# Side-chain replacements in a minibinder against a gammaproteobacterial inner membrane protein

The starting design is an 87-residue minibinder that lays its first and third helices against a helix and the flanking loops of its target, an inner membrane protein from Gammaproteobacteria. All structures and binding outcomes here are computational estimates, and none has been measured.

Target sequence: MSLEQASDEVKLAVDLIYLLESNAIPAHTALAALEIVLSDYRQKLAQPSPQRIADSGGAGRPPPGRPSDAQ

Starting design: SAKAVRIVAEWGSMLFSMREMAIEMARREGRREGLRLVEELRERMKERAREWYREAETGEIKQLAEYIEGFIDGVAEKVKERVKKVN

Folding the sequences together gives this model.
Amino acid sequence: MSLEQASDEVKLAVDLIYLLESNAIPAHTALAALEIVLSDYRQKLAQPSPQRIADSGGAGRPPPGRPSDAQ
Amino acid sequence: SAKAVRIVAEWGSMLFSMREMAIEMARREGRREGLRLVEELRERMKERAREWYREAETGEIKQLAEYIEGFIDGVAEKVKERVKKVN
Repeated sequence: MSLEQASDEVKLAVDLIYLLESNAIPAHTALAALEIVLSDYRQKLAQPSPQRIADSGGAGRPPPGRPSDAQ
Repeated sequence: SAKAVRIVAEWGSMLFSMREMAIEMARREGRREGLRLVEELRERMKERAREWYREAETGEIKQLAEYIEGFIDGVAEKVKERVKKVN
């Protein structure tokens, strides 16, 4: 008999529930946040994106600092 | 699988219930009683995870049960921290 393992998405769901409940996030807040995340990943998966070829643009992006332009 | 999804949902319900019951107990009967309830619920959650393991028909469900059981002590400690802050 083959050994089966829980899928990555099931384990991630366990982890996410742990994080939300251990911080006592209200259910309506958690639901709203998860809807935002869901929309983001649906958009990512719907886009035809280039594969792993973008290495030539190694300029990187600086993290957005806290610019204080006092002008 | 559908069974895995139901187990995860029950996991979430157990965590929510432990926190709410322990805080309610602490408010009504005092922090000591709330802490004692957390310990009782921790043991019940472990028994539930072991039941999932024993009843599992697949390796997926056995592994999931073991994975969940590994979180239970951490959850109990987080709930105790909240119980200690009850007035």

On binder helix 1, Ala4, Val8, Trp11 and Leu15 meet target Val10, Ala13, Val14, Ile17 and Glu21, and Arg19 forms a salt bridge with that glutamate. On helix 3, Glu60 and Gln63 lie against target Gln5 and Ala6, while Leu64, Tyr67, Ile68, Phe71 and Val75 cover the target helix from Val10 to Tyr18. Binder Lys78 and Arg82 reach target Ser22 to Ala24.

Each round makes replacements in the binder and compares the result with the baseline, the best design so far.

## Round 1: T58K

The T58K change is predicted to hurt binding. Thr58, in a binder loop, only grazes target Glu4, and the lysine variant cannot be placed reliably. A positive charge might seem suited to that glutamate, so the contacts leave the loss unexplained.

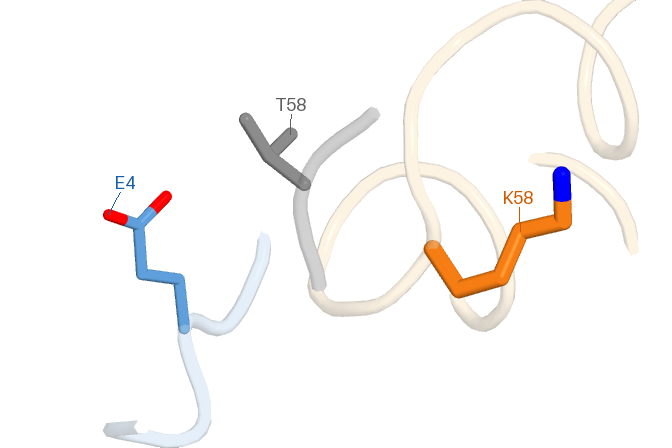
T58K laid onto the baseline pose, with the old side chain gray, the new one orange and target Glu4 blue. These views use one predicted model apiece and draw its polar contacts as dashes; a bond that most other predictions lack is treated as absent in the text.

## Round 2: V8L, L64M and Y67E

For the V8L, L64M and Y67E variant, predicted affinity falls relative to the baseline. No dependable pose emerges. Binder Val8 and Leu64 ordinarily touch target Ala13 and Val10, while Tyr67 covers target Lys11 and Val14 and hydrogen-bonds to Asp15. Glutamate could repel that aspartate, although no single replacement can be blamed.

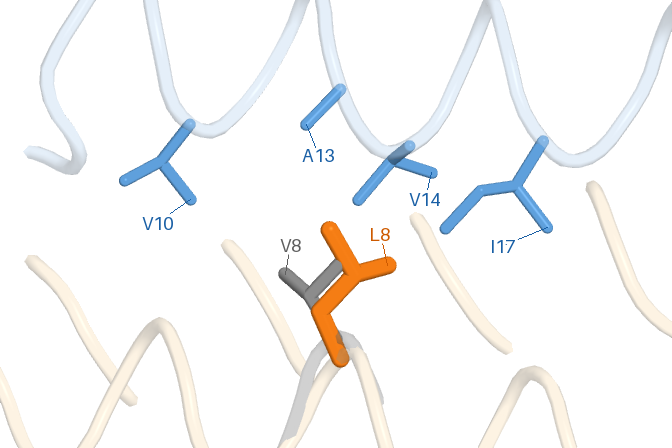
V8L laid onto the baseline pose near target Val10, Ala13, Val14 and Ile17.

## Round 3: Q63G

The expected effect of Q63G is that binding gets neither stronger nor weaker. Gln63 rests on target Gln5 and hydrogen-bonds to the Ala6 backbone, whereas glycine merely brushes Ala6. Those contacts appear dispensable, and the baseline stands.

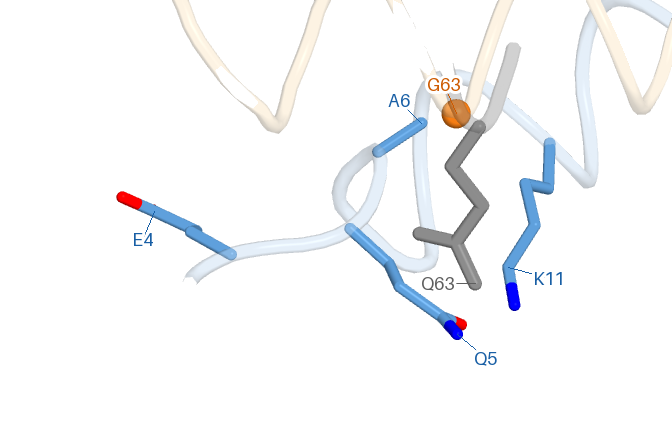
Q63G beside target Glu4, Gln5, Ala6 and Lys11.

## Round 4: T58N

Per the model, T58N probably does not alter affinity. Asparagine gives up threonine's faint touch on target Glu4 and finds no lasting partner, suggesting that this loop contact contributes little.

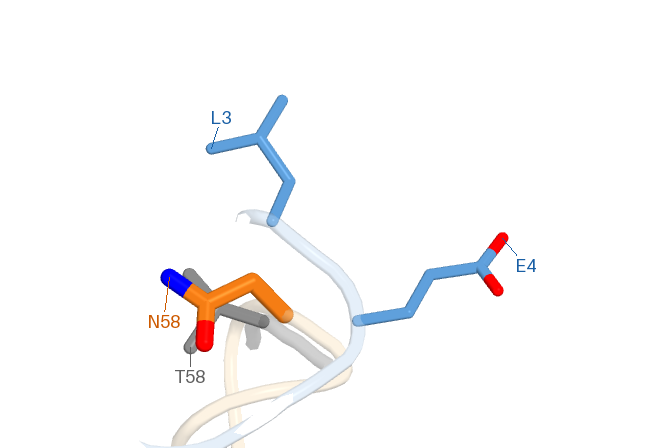
T58N beside target Leu3 and Glu4.

## Round 5: G74Y

The G74Y variant is expected to lose affinity. Gly74 on helix 3 just reaches target Tyr18, and with tyrosine the binding arrangement becomes uncertain. There may be too little room here for a ring.

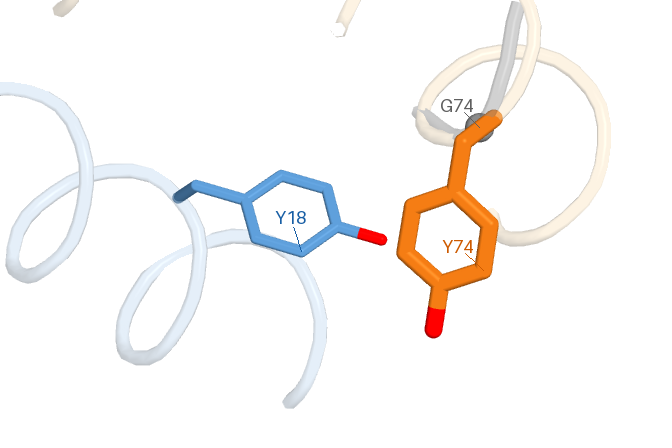
G74Y laid onto the baseline pose near target Tyr18.

## Round 6: F16L, G59N and R82P

Versus the baseline, the F16L, G59N and R82P variant is predicted to bind worse. Its placement is unresolved. Phe16 and Gly59 have only marginal contacts to lose, but Arg82 hydrogen-bonds to the target Asn23 backbone and touches Ala24. Proline cannot donate that bond and may distort helix 3, though its effect is not isolated.

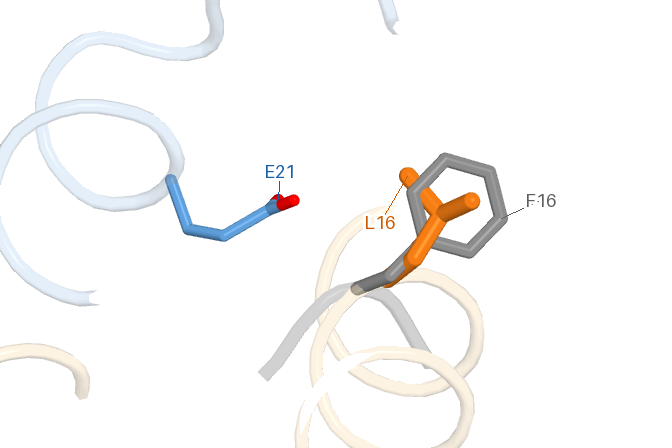
F16L laid onto the baseline pose near target Glu21.

## Round 7: E60F, Y67T and F71L

The combined E60F, Y67T and F71L change hurts modelled binding. No convincing complex results. Replacing Glu60 removes a like charge near target Glu4, but the other replacements strip two rings from target Val14 and its neighbors, which may outweigh any relief.

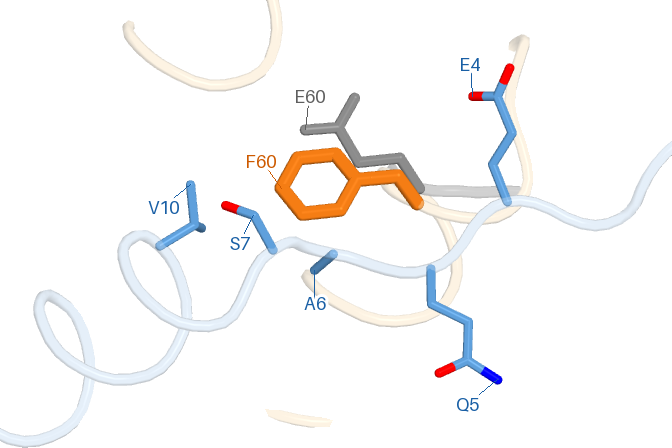
E60F laid onto the baseline pose near target Glu4, Gln5 and Ala6.

## Round 8: V75F

For the V75F variant, predicted affinity rises sharply. Val75 on helix 3 touches only target Tyr18, whereas phenylalanine spans Tyr18, Glu21 and Ser22. Binder Phe16 also settles against target Glu21. The ring plausibly covers surface that valine cannot reach, and this variant becomes the baseline.

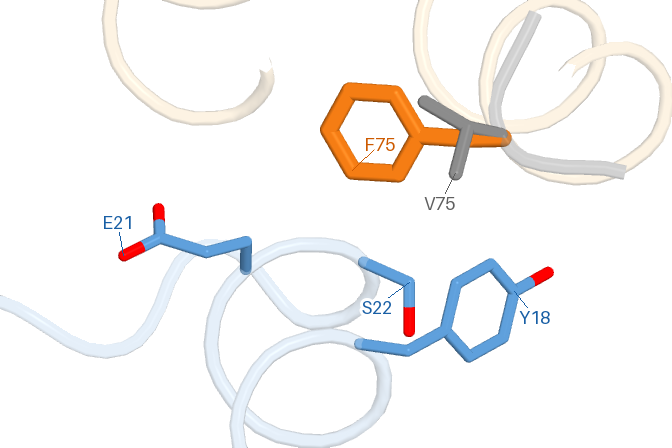
V75F beside target Tyr18, Glu21 and Ser22.

## Round 9: L15K

The expected effect of L15K is that binding gets much weaker. Leu15 on helix 1 lies against target Glu21, yet lysine yields no trustworthy pose despite its complementary charge. The position may need compact nonpolar packing more than an ion pair.

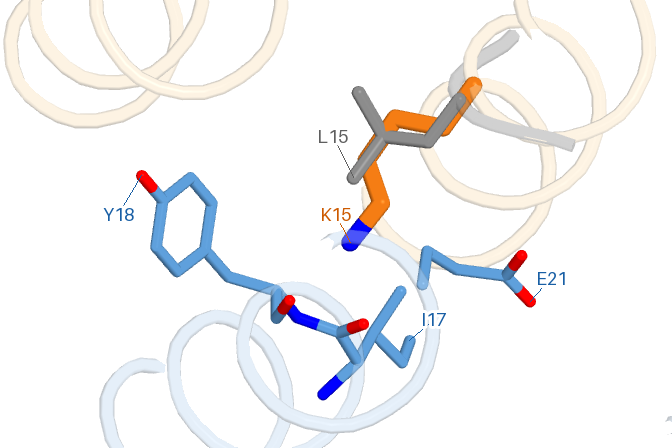
L15K laid onto the baseline pose near target Ile17, Tyr18 and Glu21.

## Round 10: G59T

Per the model, G59T probably leaves affinity unchanged. In this baseline, Gly59 makes a backbone hydrogen bond to target Glu4. Threonine only skims target Gln5, and binder Gln63 loses its packing there, again suggesting a tolerant edge of the interface. The replacement is not kept.

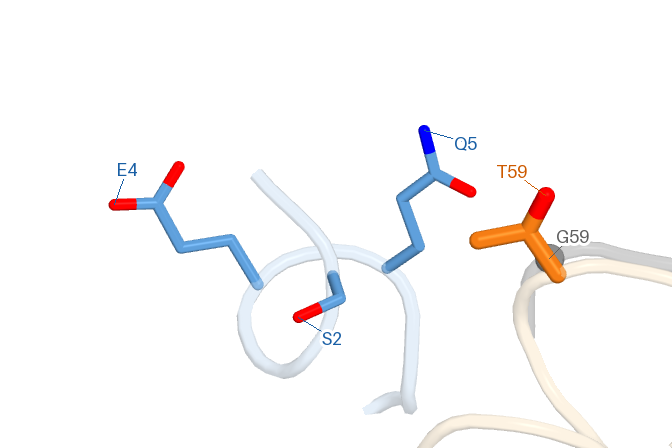
G59T beside target Ser2, Glu4 and Gln5.

## Round 11: L15F

The L15F variant is predicted to lose much of its affinity. Phenylalanine keeps leucine's contact with target Glu21 and adds Tyr18, so the contacts do not explain the drop. A rigid ring may fit this space less comfortably than leucine.

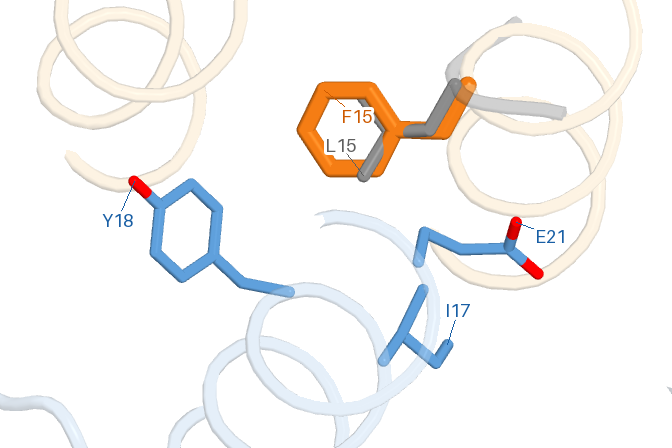
L15F near target Ile17, Tyr18 and Glu21, with the old binder laid onto the new pose.

## Round 12: F16S

Versus the baseline, F16S is computed to bind better. Phe16 on helix 1 presses against target Glu21, which serine scarcely reaches. A small polar residue may leave the carboxylate better hydrated or less crowded. F16S joins V75F in the baseline.

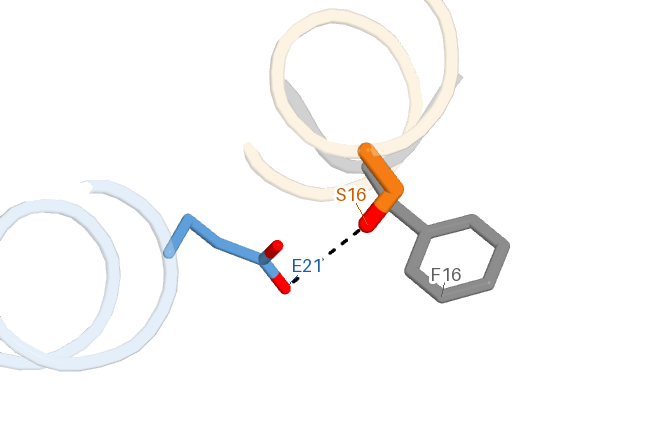
F16S beside target Glu21.

## Round 13: G59I, Q63A and F71D

The combined G59I, Q63A and F71D change is predicted to hurt binding. Ile59 and Ala63 hold no stable target contacts. Asp71 retains target Tyr18 but loses Val14 and sits near the like-charged Asp15, while binder Trp11 loses target Val14 and Ile17. Repulsion and lost packing plausibly outweigh contacts gained elsewhere, though the replacements are not separated.

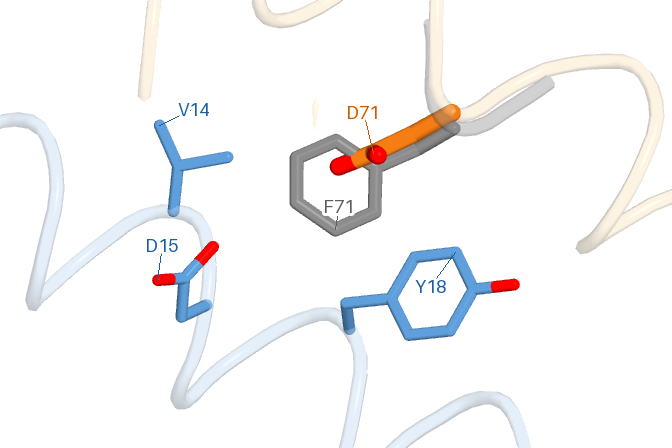
F71D beside target Val14, Asp15 and Tyr18.

## Round 14: A4S, W11L and L15Y

For the A4S, W11L and L15Y variant, computed affinity falls. Ser4 still meets target Val10, and Tyr15 extends across target Ile17, Tyr18 and Glu21. Leu11 keeps only its packing against target Val14, losing tryptophan's hydrogen bond to that backbone and its reach to Ile17 and Tyr18. Either the smaller residue at 11 or the ring at 15 could contribute.

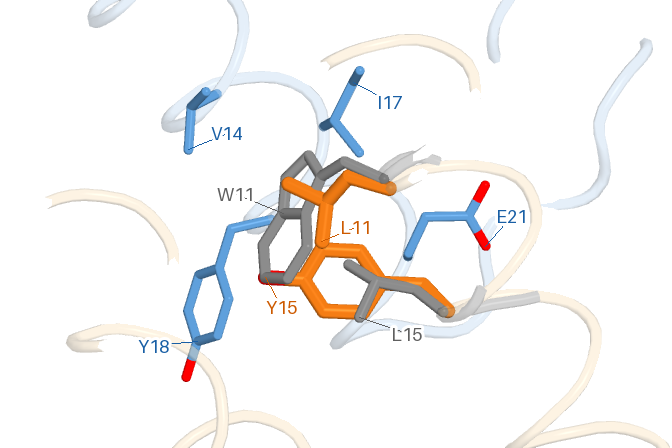
L15Y and W11L beside target Val14, Ile17, Tyr18 and Glu21.

## Round 15: K78Y

The modelled effect of K78Y is that binding gets weaker. Tyrosine preserves lysine's contact with target Ser22 and adds hydrogen bonds to the Glu21 and Ala24 backbones, while binder Arg19 loses its packing against target Ala24. These contacts do not clearly account for the decline.

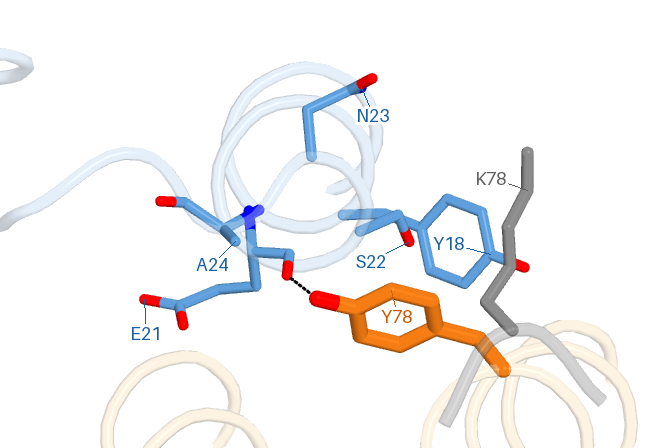
K78Y beside target Glu21, Ser22, Asn23 and Ala24.

## Round 16: F71S

Per the model, F71S probably lowers affinity. Serine still touches target Tyr18 but leaves Val14. Binder Trp11 also loses its hydrogen bond to that valine, and binder Tyr67 its contact with target Lys11. The short side chain apparently offers too little in exchange for the ring.

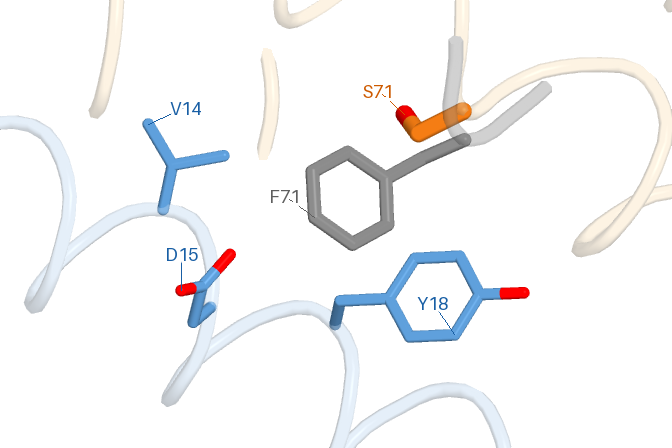
F71S beside target Val14, Asp15 and Tyr18.

## Round 17: W11F, Q63D and F71Y

The W11F, Q63D and F71Y variant is expected to gain affinity. Phe11 retains target Val14 and Ile17 but gives up tryptophan's hydrogen bond and Tyr18 contact. Asp63 keeps glutamine's contacts and adds a salt bridge to target Lys11. Tyr71 preserves the ring's packing and hydrogen-bonds to target Asp15. The new polar pairings may explain the gain, but credit belongs to the set, which enters the baseline.

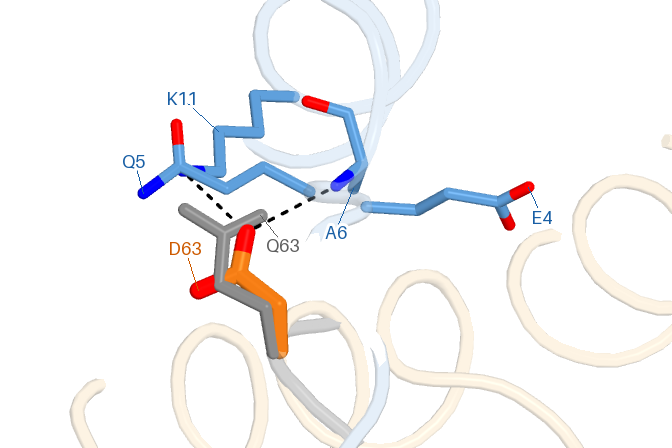
Q63D beside target Glu4, Gln5, Ala6 and Lys11.

## Round 18: Y71K

Versus the baseline, Y71K is predicted to bind about equally well. Lysine loses target Val14 but still lies along Tyr18, and it exchanges the hydrogen bond to Asp15 for a salt bridge. Charge pairing may offset the lost packing. The baseline keeps Tyr71.

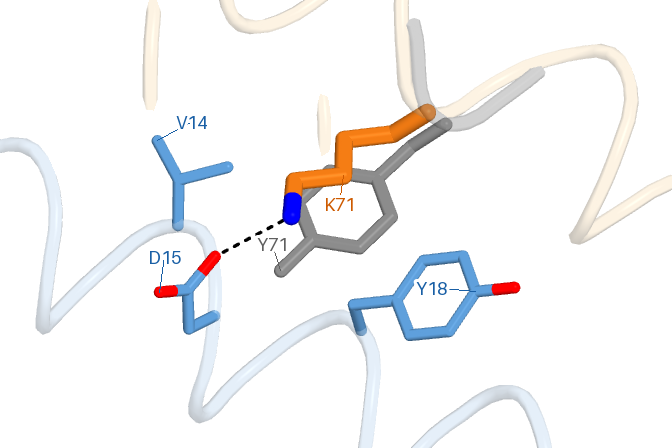
Y71K beside target Val14, Asp15 and Tyr18.

## The design with W11F, F16S, Q63D, F71Y and V75F

The best design overall comes from round 17. It carries these five replacements, has a confidently modelled interface and is predicted to bind far better than the start.

Final design: SAKAVRIVAEFGSMLSSMREMAIEMARREGRREGLRLVEELRERMKERAREWYREAETGEIKDLAEYIEGYIDGFAEKVKERVKKVN

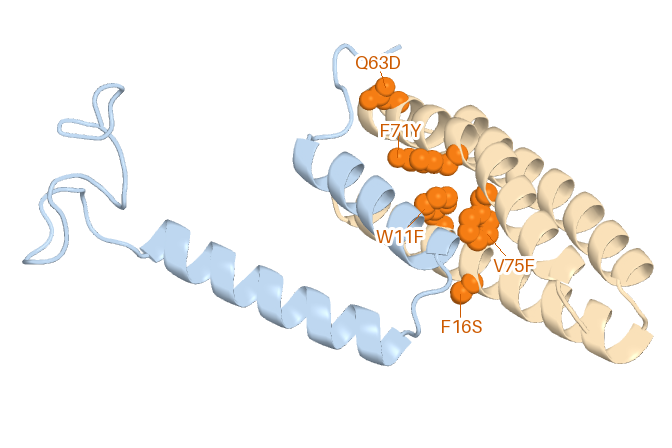
The final complex, with the target pale blue, the binder pale orange and side chains that differ from the start as orange spheres.

The predictions favor a binder that covers target Val10, Val14, Ile17 and Tyr18 with nonpolar surface, including aromatic rings at binder positions 11, 67 and 75. Phe75 has the clearest support, while the evidence at 11 and 67 comes from combined replacements. Facing target Glu21, the binder does best with leucine at 15 and a small polar residue at 16, beside the untested Arg19 salt bridge.

Position 71 suits a side chain long enough to lie on target Tyr18 and also engage Val14 or Asp15, as phenylalanine, tyrosine and lysine do. Aspartate at 63 can pair with target Lys11, although its separate benefit is unknown. The predictions disfavor lysine or phenylalanine at 15, serine and probably aspartate at 71, tyrosine at 74 or 78, and lysine at 58, even where the replacement adds contacts or offers an opposite charge.